Substitutions in an antibody Fv modelled against a Hippea DUF4387 protein

The target is a DUF4387 domain-containing protein from Hippea, possibly just one domain of it. Its site combines a helical surface, a strand and the adjoining loops.

Target sequence: MRLKEAVKVLRSKNAGVWHITIDIVFKSEELYERAKLRLNRDFFKKLYKREDLMYFECDGINTLKVSFLRDASAGSLSDTDCLGANFYIPLLDVEI

Starting antibody Fv: VH: EVQLLESGGGLVQPGGSLRLSCAASGFALYLRALSWVRQAPGKGLEWVSTISSVGGDTYDAESVKGRFTISRDNSKNTLYLQMNSLRAEDTAVYYCAKVKKIKINDLVDRWFDPWGQGTLVTVSS VL: QSALTQPRSVSGSPGQSVTISCTGTRSDVGGLTFVSWYQQHPGKAPKVIIYDTSIRPSGVPDRFSGSKSGNTASLTISGLQAEDEADYYCSATVGDEDLFGGGTKVTVL

H: and L: mark the antibody's heavy and light chains, and unprefixed residues belong to the target. Numbering is sequential along each chain. The helical surface spans Glu29 to Arg41, the strand runs from Met54 to Cys58, and Asp59 and Gly60 follow in a loop. All structures and outcomes here come from computation, not experiment. Each step modifies the template, meaning the best design so far.

The first step is H:K103F in CDR-H3, where H:Lys103 lies against Glu57 and shares a backbone hydrogen bond with it. The substitution seems to hurt predicted binding badly. No reliable bound arrangement emerges, so the cause is uncertain, though lysine plausibly suits an acidic neighbour better than phenylalanine does.

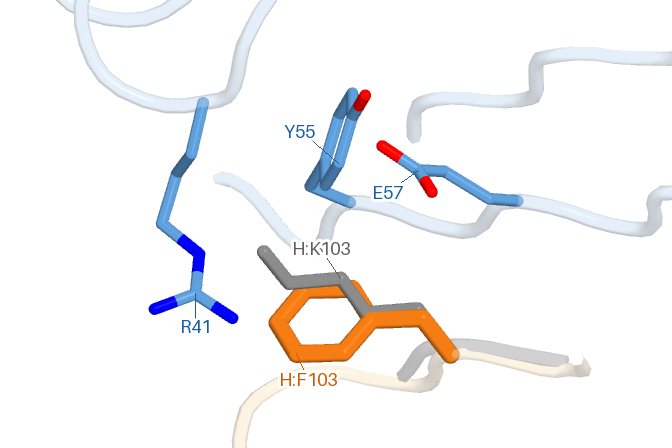
H:K103F near Arg41, Tyr55 and Glu57, with the old side chain gray, the new one orange and target residues blue. Throughout, dashed lines are the polar contacts of just the one model drawn; a bond that most other predictions lack is treated as absent in the text.

H:L31I changes a CDR-H1 leucine resting on Glu33. Grafting it onto the template leaves the modelled grip about the same. Isoleucine keeps that contact, and H:Arg32 now also leans on Asp59. Either isomer apparently serves, and the template stays.

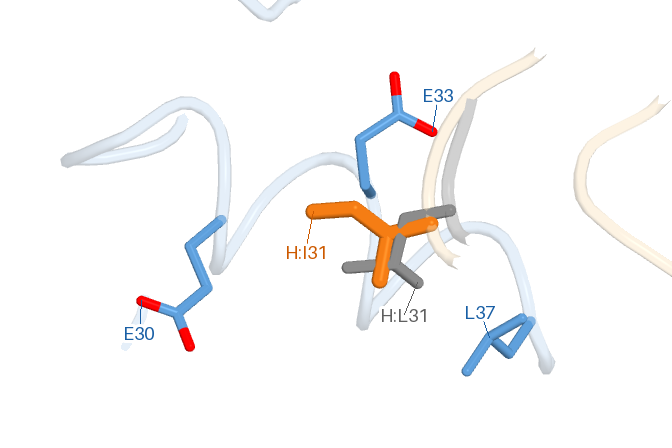
H:L31I with Glu30, Glu33 and Leu37.

Next is H:N105L in CDR-H3. H:Asn105 touches Arg41 and Met54, and its side chain hydrogen-bonds to Arg41 and the Tyr55 backbone. My read is a large loss in predicted affinity. Leucine retains Met54 and a backbone-to-backbone bond with Tyr55, but cannot form the side-chain bonds, which probably explains the drop.

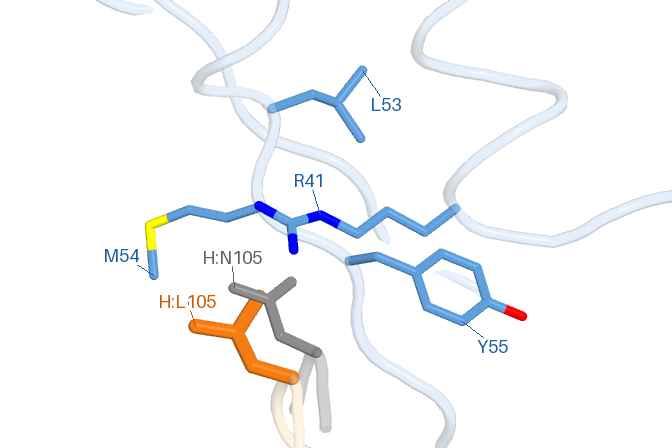
H:N105L with Arg41, Met54 and Tyr55.

H:N105A shortens the same asparagine, which links Arg41 to the strand. The model says this weakens the interface. Only the backbone pairing with Tyr55 survives. Alanine costs less than leucine, perhaps because it puts less nonpolar bulk beside polar groups.

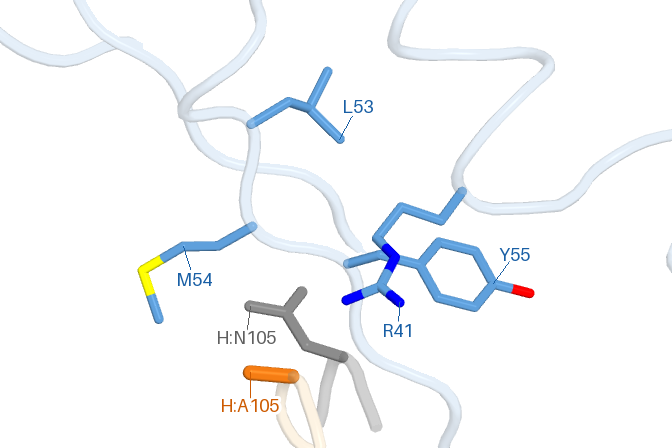
H:N105A with Arg41, Met54 and Tyr55.

H:N105Y puts an aromatic ring in place of that amide and its bonds to Arg41 and Tyr55. With it, predicted binding weakens sharply. Tyrosine keeps Met54 and the backbone pairing, and H:Leu31 picks up Leu37, but the hydroxyl seems unable to stand in for the amide.

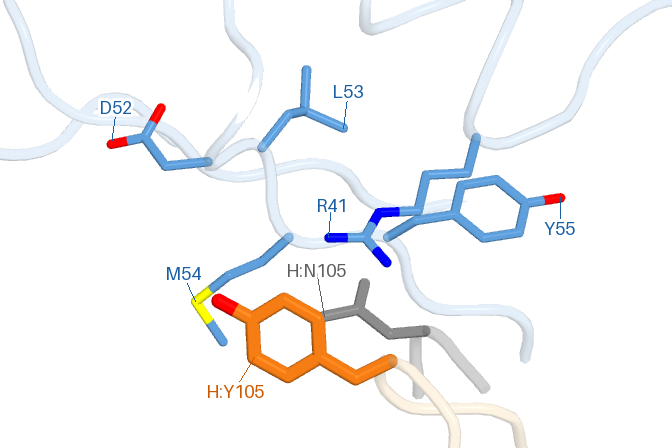
H:N105Y with Arg41, Met54 and Tyr55.

H:I102S replaces the CDR-H3 isoleucine lying on Cys58. This seems to hurt modelled binding. Serine only grazes Glu57. H:Lys101 moves away from Lys36 and loses a backbone bond to Asp59, while H:Asn105 loses its bond to Arg41. A nonpolar side chain here may help seat the whole loop.

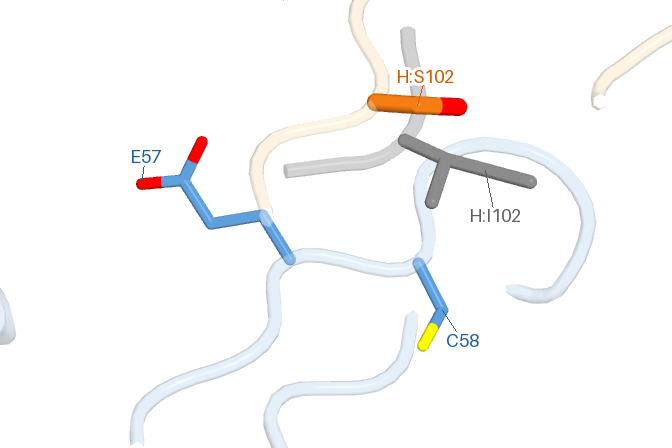
H:I102S with Glu57 and Cys58.

H:K100Y+H:N105Y changes a lysine resting on Asp59 along with the asparagine bonded to Arg41 and Tyr55. Grafting both onto the template loosens its predicted grip. H:Tyr100 still meets Asp59, and H:Tyr105 again lacks the amide's bonds. The loss is smaller than with H:N105Y alone, so H:Tyr100 may compensate somewhat, though the contacts do not show how.

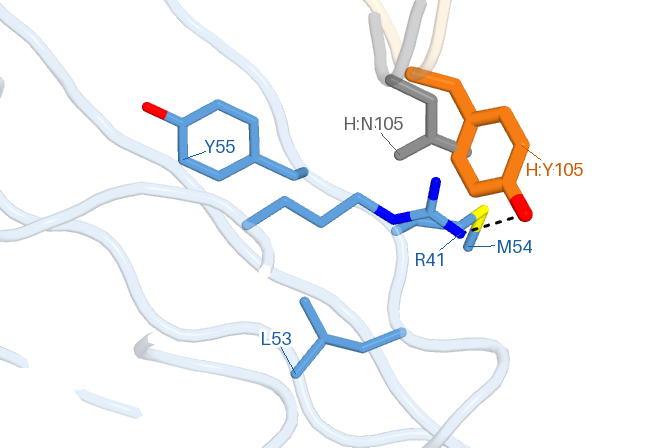
H:N105Y with Arg41, Met54 and Tyr55.

H:I102L swaps the isoleucine on Cys58 for its isomer. I read the prediction as a probable gain in affinity, and this becomes the template. Leucine touches the same cysteine, so the contacts leave the gain unexplained. Branching farther from the backbone may fit a little differently.

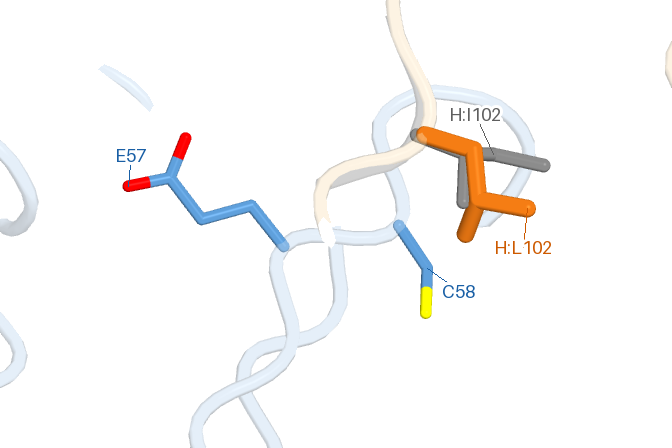
H:I102L with Glu57 and Cys58.

H:K101H alters a CDR-H3 lysine that forms a salt bridge with Glu57, bonds to Asp59 through its backbone, and sits near the positive Lys36. The model says this strengthens the interface, and it is carried forward. Histidine hydrogen-bonds to Glu57, lies against Glu57 and Asp59, and preserves the backbone bonds. Being mostly neutral, it probably relieves repulsion from Lys36.

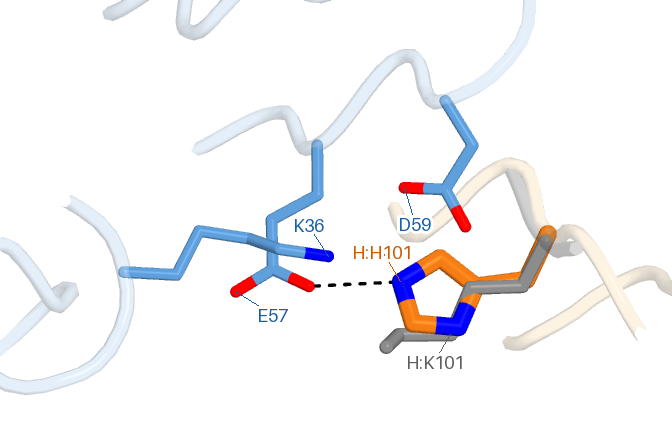
H:K101H with Lys36, Glu57 and Asp59.

H:L102I+H:N105H changes the leucine on Cys58 and the asparagine between Arg41 and Tyr55. With this pair, computed binding weakens greatly. Isoleucine only brushes the strand. Histidine keeps the Arg41 bond and the backbone pairing, but its side chain makes no bond to Tyr55. Either change could contribute.

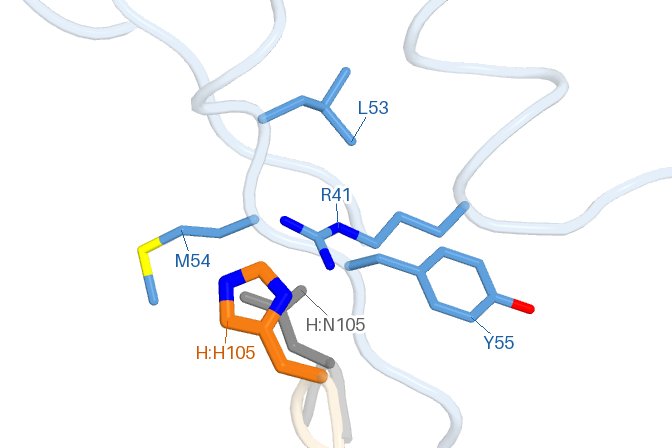
H:N105H with Arg41, Met54 and Tyr55.

H:A28S+H:D109F changes residues in CDR-H1 and CDR-H3 that have no lasting target contact. The pair seems to help predicted binding and joins the template. Neither new residue makes steady contact, although H:Arg32 shifts a salt bridge from Glu33 to Glu30. Altered loop shape or less negative charge near an acidic site might help, but neither substitution can be credited alone.

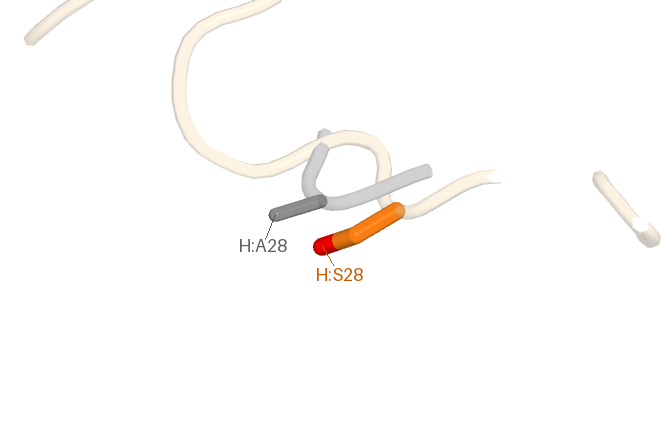
H:A28S, with no target residue close enough to draw.

H:V54Y enlarges a CDR-H2 valine that just reaches Leu37. Grafting it on leaves the modelled grip essentially unchanged, so it is not kept. Tyrosine settles against Leu37, but extra contact here apparently adds little.

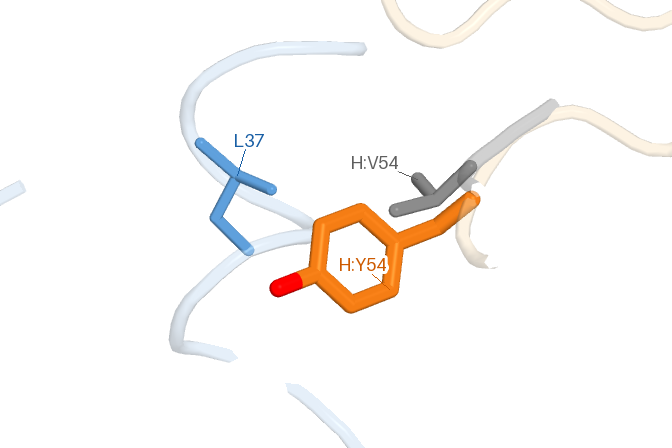
H:V54Y with Leu37.

H:L31F replaces the leucine that now touches both Glu33 and Leu37. My read of the prediction is probably no real difference, and the template stands. Phenylalanine keeps Leu37 and gives up Glu33, suggesting that this position tolerates several hydrophobic shapes.

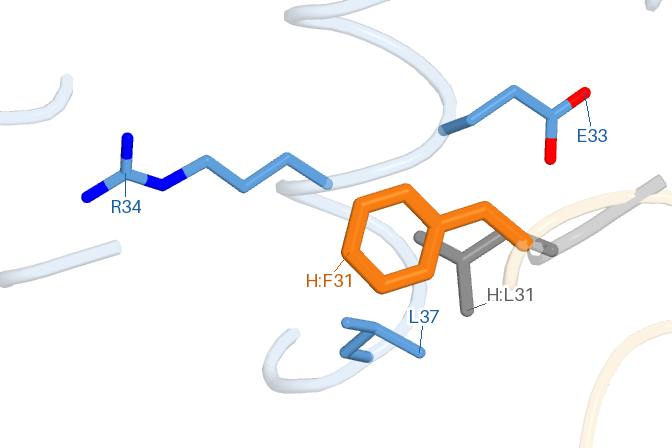
H:L31F with Glu33, Arg34 and Leu37.

H:Y30R+H:L102I changes a CDR-H1 tyrosine without steady target contact and the leucine on Cys58. The model says the interface stays about as strong, and neither is kept. Arginine finds no lasting partner, while isoleucine slips off Cys58 and skims Glu57. The arginine's charge might offset that, or leucine's advantage may depend on context.

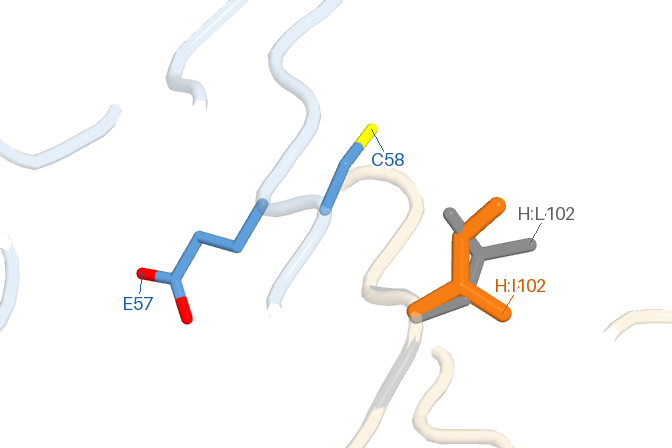
H:L102I with Glu57 and Cys58.

H:K98P+H:N105D replaces a CDR-H3 lysine salt-bridged to Glu29 and the asparagine bonded to Arg41 and Tyr55. With both, predicted binding weakens. Aspartate forms a salt bridge with Arg41 and keeps the Tyr55 bonds. Proline loses Glu29, however, and H:Arg32 lets go of Glu30 and Glu33. These losses on the helix may outweigh the new bridge.

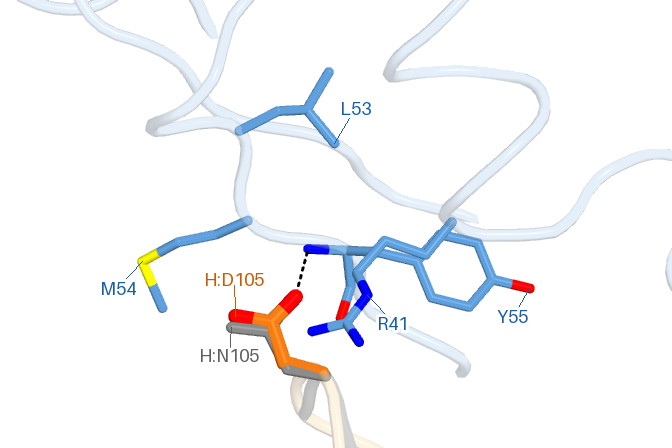
H:N105D with Arg41, Met54 and Tyr55.

H:K98R+H:N105D revisits the lysine at Glu29 and the asparagine at Arg41. This combination seems to hurt computed binding. Arginine bridges Glu29 and Glu33, and aspartate bridges Arg41 while losing Met54. More salt bridges need not mean tighter binding, since charges are costly to strip of water. Aspartate is a suspect in both pairs, but is never tested alone.

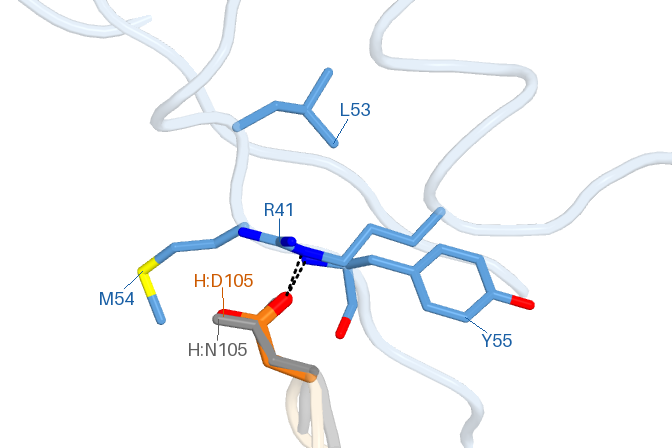
H:N105D with Arg41, Met54 and Tyr55.

H:N105G+L:Y51N removes the amide that holds Arg41 and Tyr55 and shrinks a framework tyrosine resting on Gly60. Grafting these on loosens the predicted grip. Glycine keeps only the backbone pairing, and L:Asn51 scarcely reaches Gly60. H:Asp106 now bridges Arg41 and H:Lys100 bridges Glu29, while H:Arg32 loses its bridges to Glu29 and Glu30. The rearranged charges apparently cannot make up for the losses.

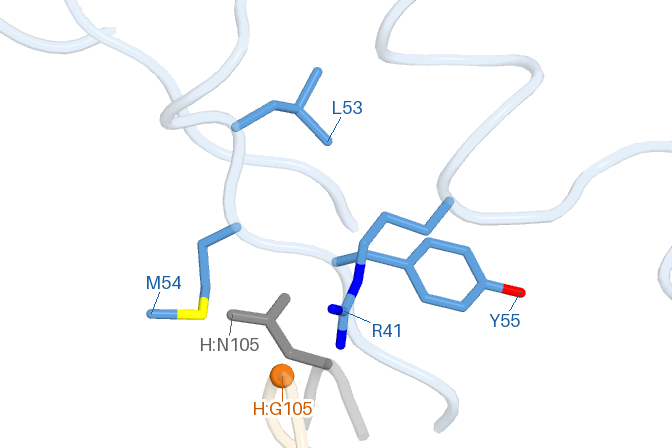
H:N105G with Arg41, Met54 and Tyr55.

H:N105W gives the position bonded to Arg41 and Tyr55 the largest side chain. I read this as a probable loss in modelled affinity. Tryptophan spreads over Arg41, Asp52, Leu53 and Met54 and keeps the backbone pairing, yet broader coverage seems a poor trade for the amide's hydrogen bonds.

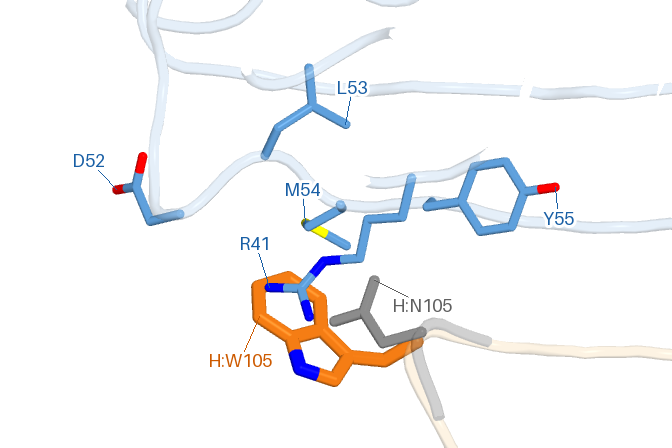
H:N105W with Arg41, Asp52, Leu53, Met54 and Tyr55.

The best design overall carries H:A28S+H:K101H+H:I102L+H:D109F. It is predicted to bind far better than the starting antibody, and its interface is modelled with confidence.

Final sequence: VH: EVQLLESGGGLVQPGGSLRLSCAASGFSLYLRALSWVRQAPGKGLEWVSTISSVGGDTYDAESVKGRFTISRDNSKNTLYLQMNSLRAEDTAVYYCAKVKHLKINDLVFRWFDPWGQGTLVTVSS VL: QSALTQPRSVSGSPGQSVTISCTGTRSDVGGLTFVSWYQQHPGKAPKVIIYDTSIRPSGVPDRFSGSKSGNTASLTISGLQAEDEADYYCSATVGDEDLFGGGTKVTVL

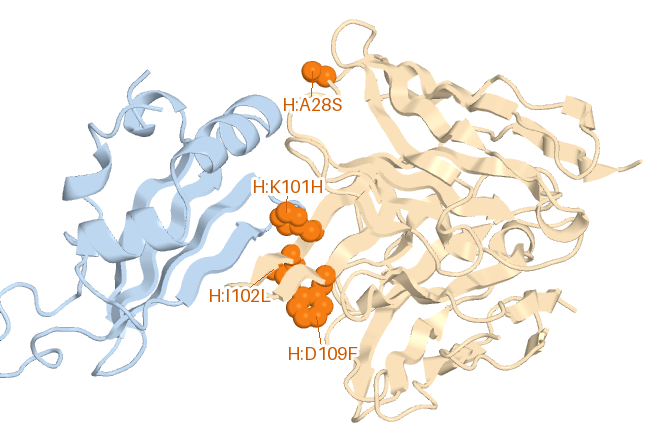
The final complex, with the target pale blue, the binder pale orange and the side chains that differ from the start as orange spheres.

The predictions favor a CDR-H3 that pairs its backbone with the target at Tyr55, Glu57 and Asp59. Along it, they favor histidine at H:101 between Glu57 and Lys36, leucine at H:102 on Cys58, and lysine at H:103 beside Glu57. Above all they favor asparagine at H:105, whose small neutral amide bonds to both Arg41 and the Tyr55 backbone. Every design replacing it fares worse.

Around this core, H:Ile104 covers Phe56, H:Trp111 and L:Tyr51 meet Gly60, and H:Arg32 and H:Lys98 supply positive charge to the acidic helix, though none is tested alone. H:Ser28 and H:Phe109 are favored as a pair, while H:31 and H:54 accept larger hydrophobic side chains without predicted benefit. The models argue against positive charge beside Lys36, serine at H:102, phenylalanine at H:103, and trading the hydrogen bonds at H:105 for bulk.